The target is a DUF2267 domain-containing protein from Chryseolinea: MQNTSAQEEQAVKFFREIKNDLGANSTQKIVKLVRAVLSQLRKSLSHDQASLFIKKMPSIFQLLFVTNWRYEEKANTIEHLDELVESLYHQDKQSSGALFSSEVDALNSVIVVLRKLDKFFGIIGLNVLHYPLTQELKQAAVEDAA

The starting design is an 84-residue minibinder: MSKKELKKKVKEASKALKEFIDEPLEEYMKWLEDPESGSPVPKKPEFIVDIEDAPDFLIIRVKVPPPGSDEPTEYILIIKKEED

Modelled complex:
């Protein structure tokens, strides 16, 4: 198939890289993982920050970001990586339990997704994420590269 | 319209949009990984997302298919900004 747009090619590459990094074999799982991470980030952003964040992404990711957004959504400010991981892990256990096999798996999955979002869309440079989270993410990448 | 009625309408629109997004998106992304499977090519999900950042609301309009197409549908999410 040669009619794939640049936006579609970018999305395939994005999900394939995460799938490879995590050793996963289901694109559907990776899409659900990314949606879950975006949903938690959404709850941590002001609506002005969310507007900036959404506009940085192609339309496929914009749809993932707005999934289940309600008129009034309770904020859940996330300042640290472990808070994000715990929130996602708890949420998964209360639903399907299909995203993460352990809290360690959740930590690794979240780091991979966040770093890929930054690689493709520059989310750290938007300065909408809390400083402790961005610093912890940068430190995790340095330790893995060693 | 009352605040309660608006919340209900936004919830209904959000649910309808989720059903549209999840099924076509999952089918299309799955096909993109293995386009040579011999399966019929799924319909490409075509849509436009428009975001209006108003003083009291964030308004998200998802147009499916894009304007100029036959029988377009528009989903509107209205998200109330918190007041201090």
């Amino acid at each position: 198939m040669q009619n794939t747009s640049a936006q579609e090619e970018q999305a395939v590459k994005f999900f394939r890289e995460i799938k490879n990094d995590l050793g996963a074999n289901s694109t559907q799982k990776i899409v659900k993982l990314v949606r879950a991470v975006l949903s938690q980030l959404r709850k941590s952003l002001s609506h002005d920050q969310a507007s900036l964040f959404i506009k940085k992404m192609p339309s496929i990711f914009q749809l993932l970001f707005v999934t289940n957004w309600r008129y009034e959504e309770k904020a859940n400010t996330i300042e640290h990586l472990d808070e994000l991981v715990e929130s996602l892990y708890h949420q998964d256990k209360q639903s399907s339990g299909a995203l993460f096999s352990s809290e360690v798996d959740a930590l690794n999955s979240v780091i991979v997704v966040l770093r890929k979002l930054d690689k493709f869309f520059g989310i750290i440079g938007l300065n909408v994420l809390h400083y402790p989270l961005t610093q912890e993410l940068k430190q995790a990448a340095v330790e893995d590269a060693a | 319209m009352s605040k309660k009625e608006l919340k209900k309408k936004v919830k209904e629109a959000s649910k309808a949009l989720k059903e549209f997004i999840d099924e076509p998106l999952e089918e299309y992304m799955k096909w993109l990984e293995d386009p040579e499977s011999g399966s019929p090519v799924p319909k490409k999900p075509e849509f436009i997302v428009d975001i209006e950042d108003a003083p009291d609301f964030l308004i998200i309009r998802v147009k499916v298919p894009p304007p100029g197409s036959d029988e377009p549908t528009e989903y509107i999410l209205i998200i109330k900004k918190e007041e201090d």

The site is mostly helical. It includes a hydrophobic patch (Ile60, Leu63, Leu64, Val66), a loop bearing Trp69 and Tyr71, and the basic residues Arg16 and Lys19. The binder meets it with a long helix and a three-stranded sheet. All structures and outcomes here are computed, and none has been tested experimentally.

Each variant is compared with the parent sequence, the best design so far. Substituted residues belong to the binder, and the partners they contact belong to the target.

## V41S and I79H

Val41, in a loop, has no steady target contact, while Ile79, on the third strand, packs against His47 and Trp69. The pair is predicted to be beneficial and becomes the parent sequence. Ser41 stays unengaged, and His79 keeps both partners. Its ring may suit these aromatic neighbors, though neither substitution is isolated.

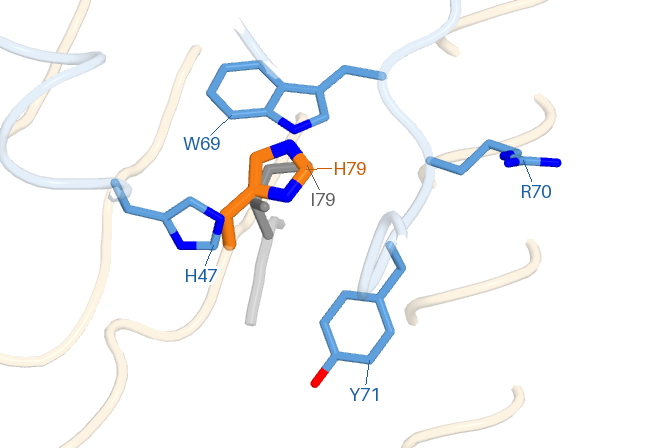
I79H beside target His47 and Trp69, with the old side chain gray, the new one orange and target residues blue. The close-ups each come from a single predicted structure, whose polar contacts are dashed; a bond that most other predictions lack is treated as absent in the text.

## S14Q, E26T and E33W

Along the helix, Ser14 hydrogen-bonds to the Trp69 backbone, Glu26 touches Gln28 and Val31, and Glu33 pairs with Lys19 and hydrogen-bonds to Thr27. The prediction is neutral, so the parent sequence stays. Gln14 adds backbone hydrogen bonds, Thr26 loses Val31, and Trp33 trades polar interactions for packing that includes Val12 and Phe15. Gains and losses may cancel.

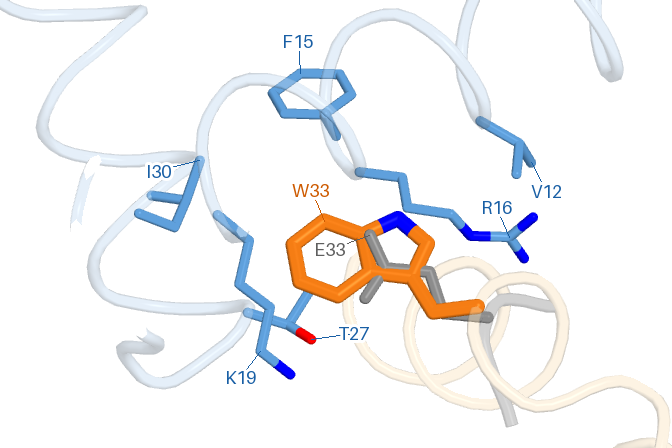
E33W near target Val12, Phe15, Lys19 and Thr27.

## E33R and V49S

Glu33 forms the Lys19 salt bridge, and Val49, on the first strand, rests on Gln62 and Leu63. This variant is predicted to be strongly deleterious, with no reliable placement on the target. Arginine would face two positive residues and serine would remove hydrophobic surface, so either could be responsible.

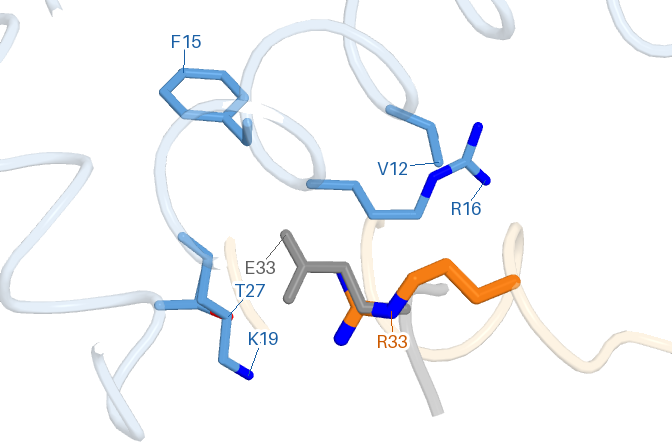
E33R near target Arg16, Lys19 and Thr27.

## E33R and V49I

The same contacts, Glu33 with Lys19 and Val49 with Gln62 and Leu63, are in play. Again the prediction is strongly deleterious, and the binding mode is uncertain. Keeping position 49 hydrophobic brings no rescue, which points to charge repulsion at Arg33.

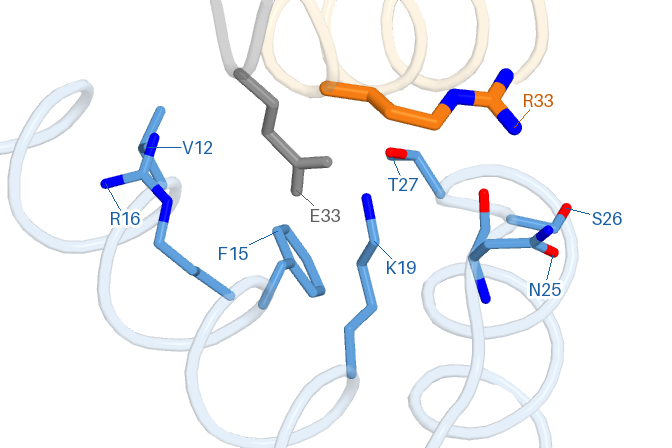
E33R laid onto the earlier design's pose, near target Arg16 and Lys19.

## L6I and F20Y

Leu6 lies against Tyr71, and Phe20, further along the helix, against Leu63. Together the substitutions are predicted to be deleterious. Both contacts survive and explain little, although tyrosine's hydroxyl may sit poorly beside the hydrophobic patch.

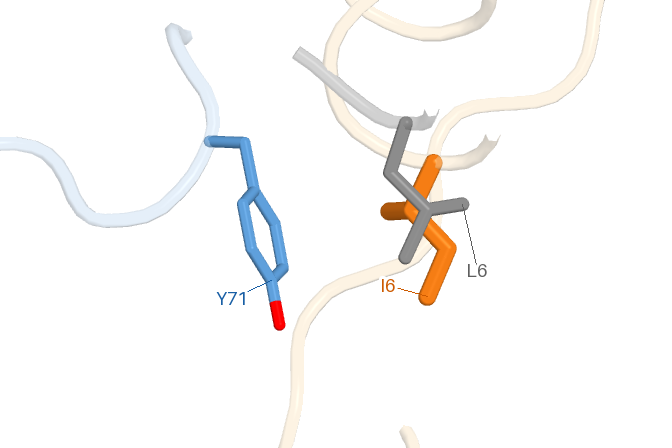
L6I beside target Tyr71.

## V49E and L58E

Val49 covers Gln62 and Leu63, while Leu58, on the second strand, touches His47, Ser51 and Trp69. The predicted effect is strongly deleterious, leaving no dependable model of the complex. Burying carboxylates against largely nonpolar surface is probably too costly.

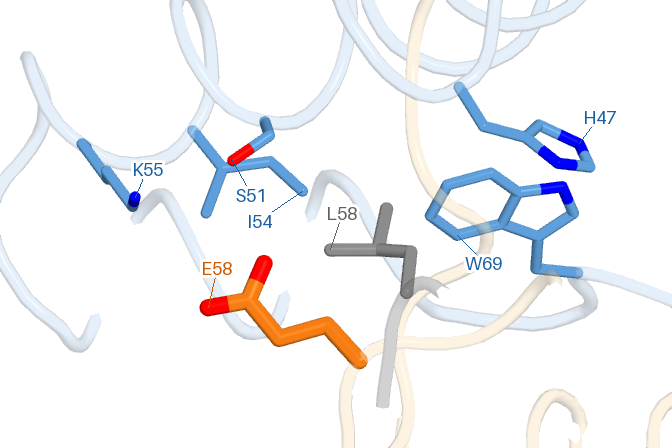
L58E laid onto the earlier design's pose, near target His47, Ser51 and Trp69.

## E33D and K44P

Glu33 engages Lys19 and Thr27, and Lys44, in a loop, forms a salt bridge with Glu8. The combination is predicted to be deleterious. Asp33 keeps its polar links to both partners, but Pro44 merely rests against Glu8, and the binder shifts, losing some contact with Leu63 and Leu64. The missing charge or a stiffer loop may be the cause.

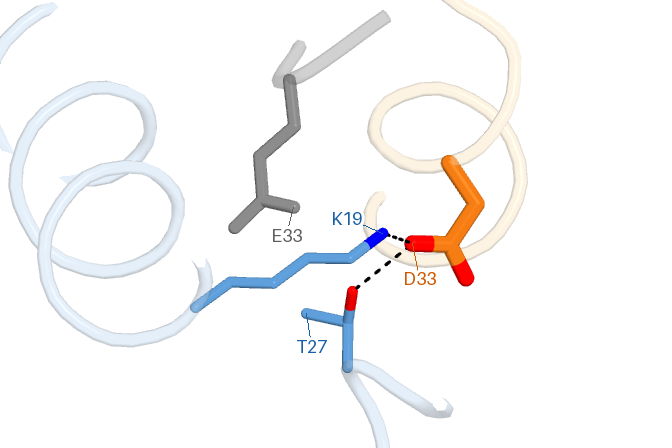
E33D near target Lys19 and Thr27, with the old binder laid onto the new pose.

## I21L and K30F

Ile21 packs against Leu63, Leu64 and Thr67, and Lys30 against Thr27. These helix substitutions are predicted to be strongly deleterious, and the binder cannot be placed with confidence. Leucine's different branching may fit the patch badly, but the bulky Phe30 could equally be at fault.

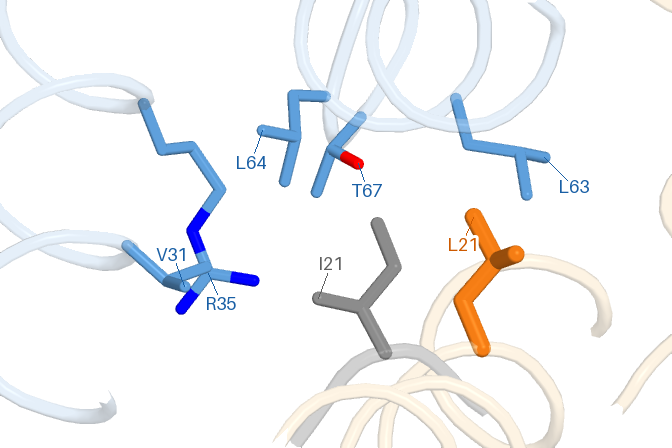
I21L near target Leu63, Leu64 and Thr67.

## S14Q and V64I

Ser14 touches Asn68 and bonds to the Trp69 backbone, while Val64, on the second strand, has no lasting target contact. This pair is predicted to be beneficial and is carried forward. Gln14 hydrogen-bonds to the backbone of Val66, Asn68 and Trp69, as its longer reach and amide group allow. That is a plausible source of the gain, though Ile64, still out of contact, could help internally.

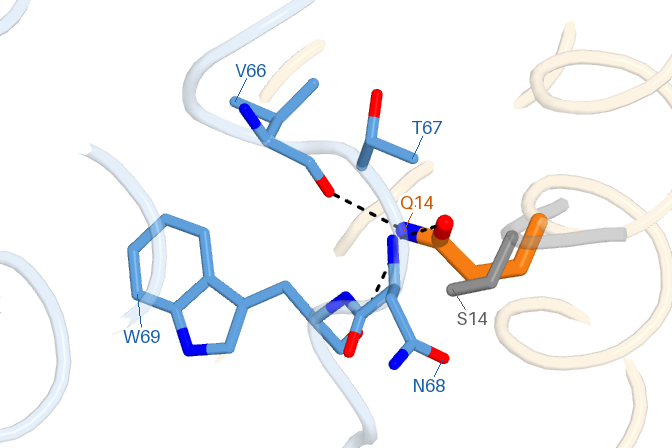
S14Q beside target Val66, Thr67, Asn68 and Trp69.

## Y28E, E33D and L58G

Tyr28 packs on the target's Glu8, Glu33 pairs with Lys19, and Leu58 contacts His47 and Trp69. The result is predicted to be strongly deleterious, with no trustworthy docking. Glu28 would face a like charge, and Gly58 would remove packing and loosen the strand, so Asp33 need not be to blame.

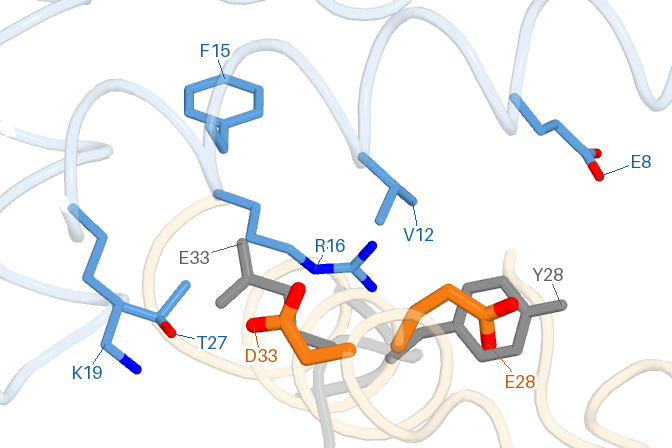
E33D and Y28E near target Glu8, Arg16 and Lys19.

## E33D and V49I

Glu33 reaches Lys19 and Thr27, and Val49 sits on Ser59, Gln62 and Leu63. Here the prediction is beneficial, giving a new parent sequence. Asp33 forms salt bridges with both Arg16 and Lys19, while Ile49 keeps the same partners. The shorter acid may fit between the two charges, and its earlier setbacks may reflect the accompanying substitutions.

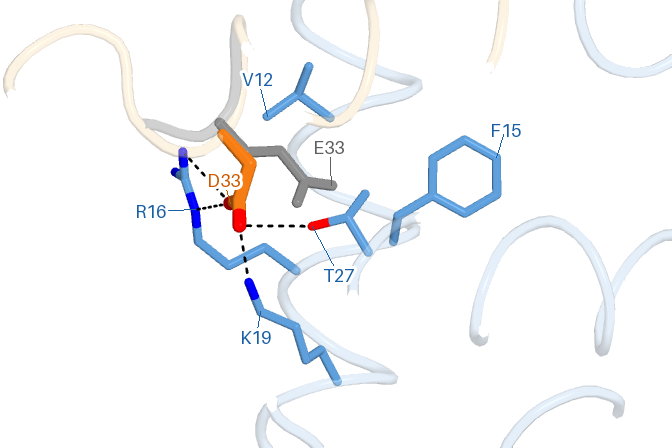
E33D near target Arg16, Lys19 and Thr27.

## F20Y and H79F

Phe20 touches Leu63, and His79 lies against His47 and Trp69. Replacing both is predicted to be deleterious. Phe79 adds contact with Tyr71, but Tyr20 loses Leu63. A second setback involving Tyr20 suggests that the hydroxyl is unwelcome.

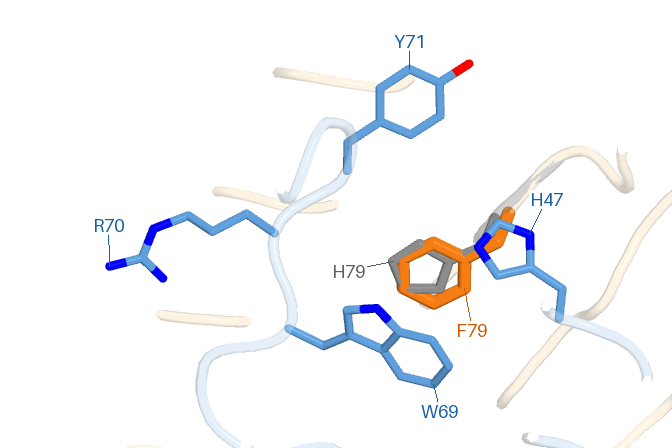
H79F near target His47, Trp69 and Tyr71.

## E26D and E27N

Glu26 forms salt bridges with Lys32 and Arg35, and Glu27 hydrogen-bonds to Gln28. The variant is predicted to be neutral and is not kept. Asp26 now rests on Gln28, which Asn27 only grazes. The lost polar contacts apparently contribute little.

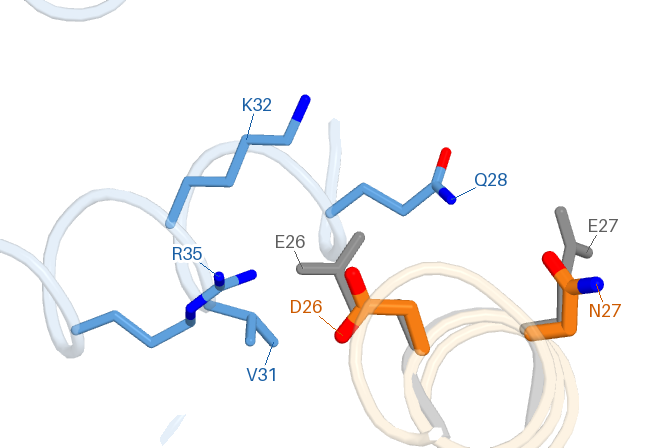
E26D and E27N near target Gln28, Lys32 and Arg35.

## L25M, E27A and D33E

Leu25 brushes Ile60, Leu63 and Leu64, Glu27 bonds to Gln28, and Asp33 bridges Arg16 and Lys19. The set is predicted to be deleterious. Met25 only skims Leu63, Ala27 is disengaged, and Glu33 loses Arg16. This fits a preference for aspartate without isolating it.

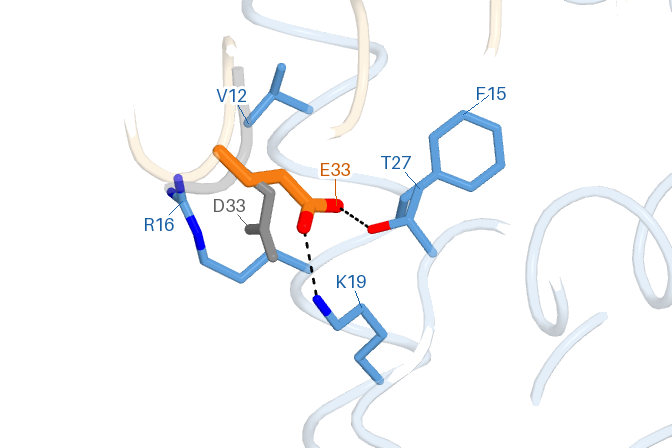
D33E near target Arg16, Lys19 and Thr27.

## F20L and E27Q

Phe20 rests on Leu63, and Glu27 bonds to Gln28. The predicted outcome is strongly deleterious. Neither new residue holds a steady contact, and the binder's Ile21 loses Leu64 and Arg35. Since Asn27 was tolerated, losing the phenyl ring is the likelier cause.

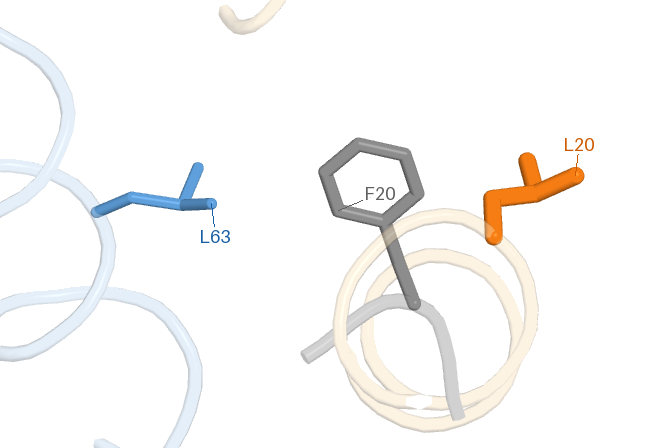
F20L beside target Leu63.

## F47L and K80G

Phe47, in a loop, covers Ser59, Ile60 and Leu63, while Lys80 bonds through its backbone to His47. This pair is predicted to be deleterious. Those contacts persist, though the binder's Glu26 loses its salt bridges. Leucine may cover the patch less fully, or glycine may destabilize the third strand.

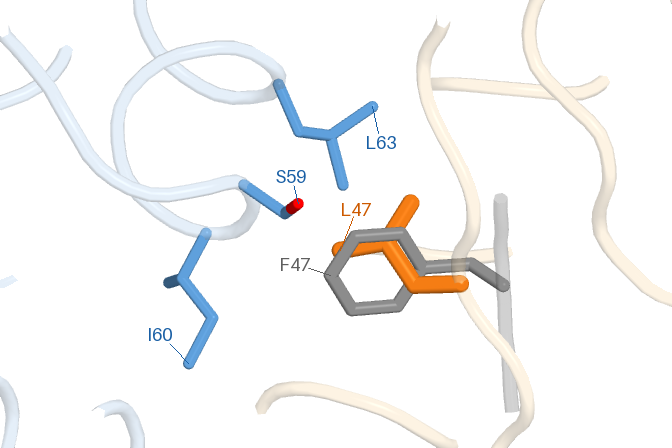
F47L near target Ser59, Ile60 and Leu63.

## L6I, V10A and I51V

Leu6 contacts Tyr71, Val10 contacts Arg70 and Tyr71, and Ile51, on the first strand, contacts Ile54 and Gln62. The three together are predicted to be beneficial and are retained. Ile6 keeps Tyr71, Ala10 falls out of contact, and Val51 keeps only Ile54, while the binder's Leu58 gains Ser51. These contacts do not explain the gain, though smaller side chains might let the binder settle more easily.

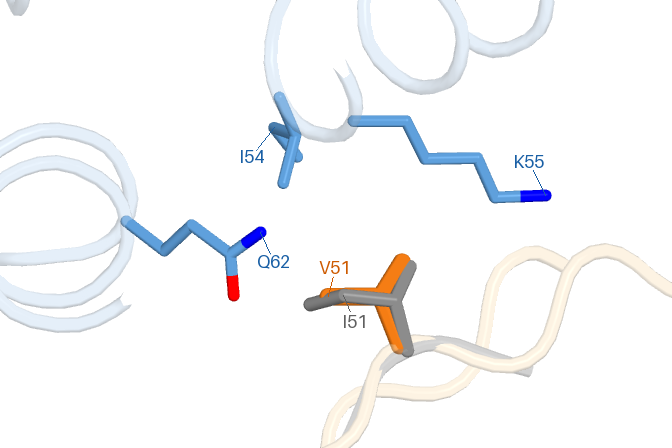
I51V near target Ile54, Lys55 and Gln62.

## The resulting design

This last variant is the best overall, predicted to be far better than the start and to form a confidently modelled interface. It carries L6I, V10A, S14Q, E33D, V41S, V49I, I51V, V64I and I79H.

Its sequence is: MSKKEIKKKAKEAQKALKEFIDEPLEEYMKWLDDPESGSPSPKKPEFIIDVEDAPDFLIIRVKIPPPGSDEPTEYILIHKKEED

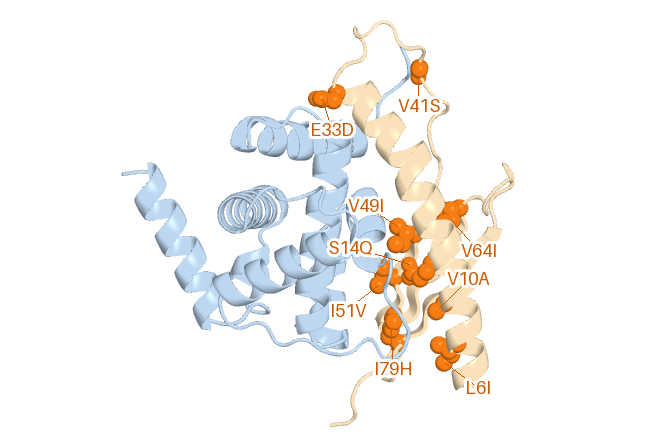
The final complex, with the target pale blue, the binder pale orange and side chains that differ from the start as orange spheres.

## What the target wants

The predictions favor hydrophobic cover around the target's Leu63, supplied by the binder's Phe20, Ile21, Phe47 and Ile49. They also favor Leu58, Ile60 and His79 of the binder against the target's Trp69, and an aliphatic residue at position 6 against Tyr71. The preferred polar anchors are glutamine at 14, bonding to the target's backbone, and aspartate at 33, pairing with Arg16 and Lys19. Tyr28 and Lys44 appear worth keeping opposite the target's Glu8, while positions 26 and 27 allow some polar variation.

The predictions disfavor arginine at 33, tyrosine or leucine at 20, acids at 49 and 58, and glycine in the strands. Because the substitutions came in groups, each individual preference remains an inference.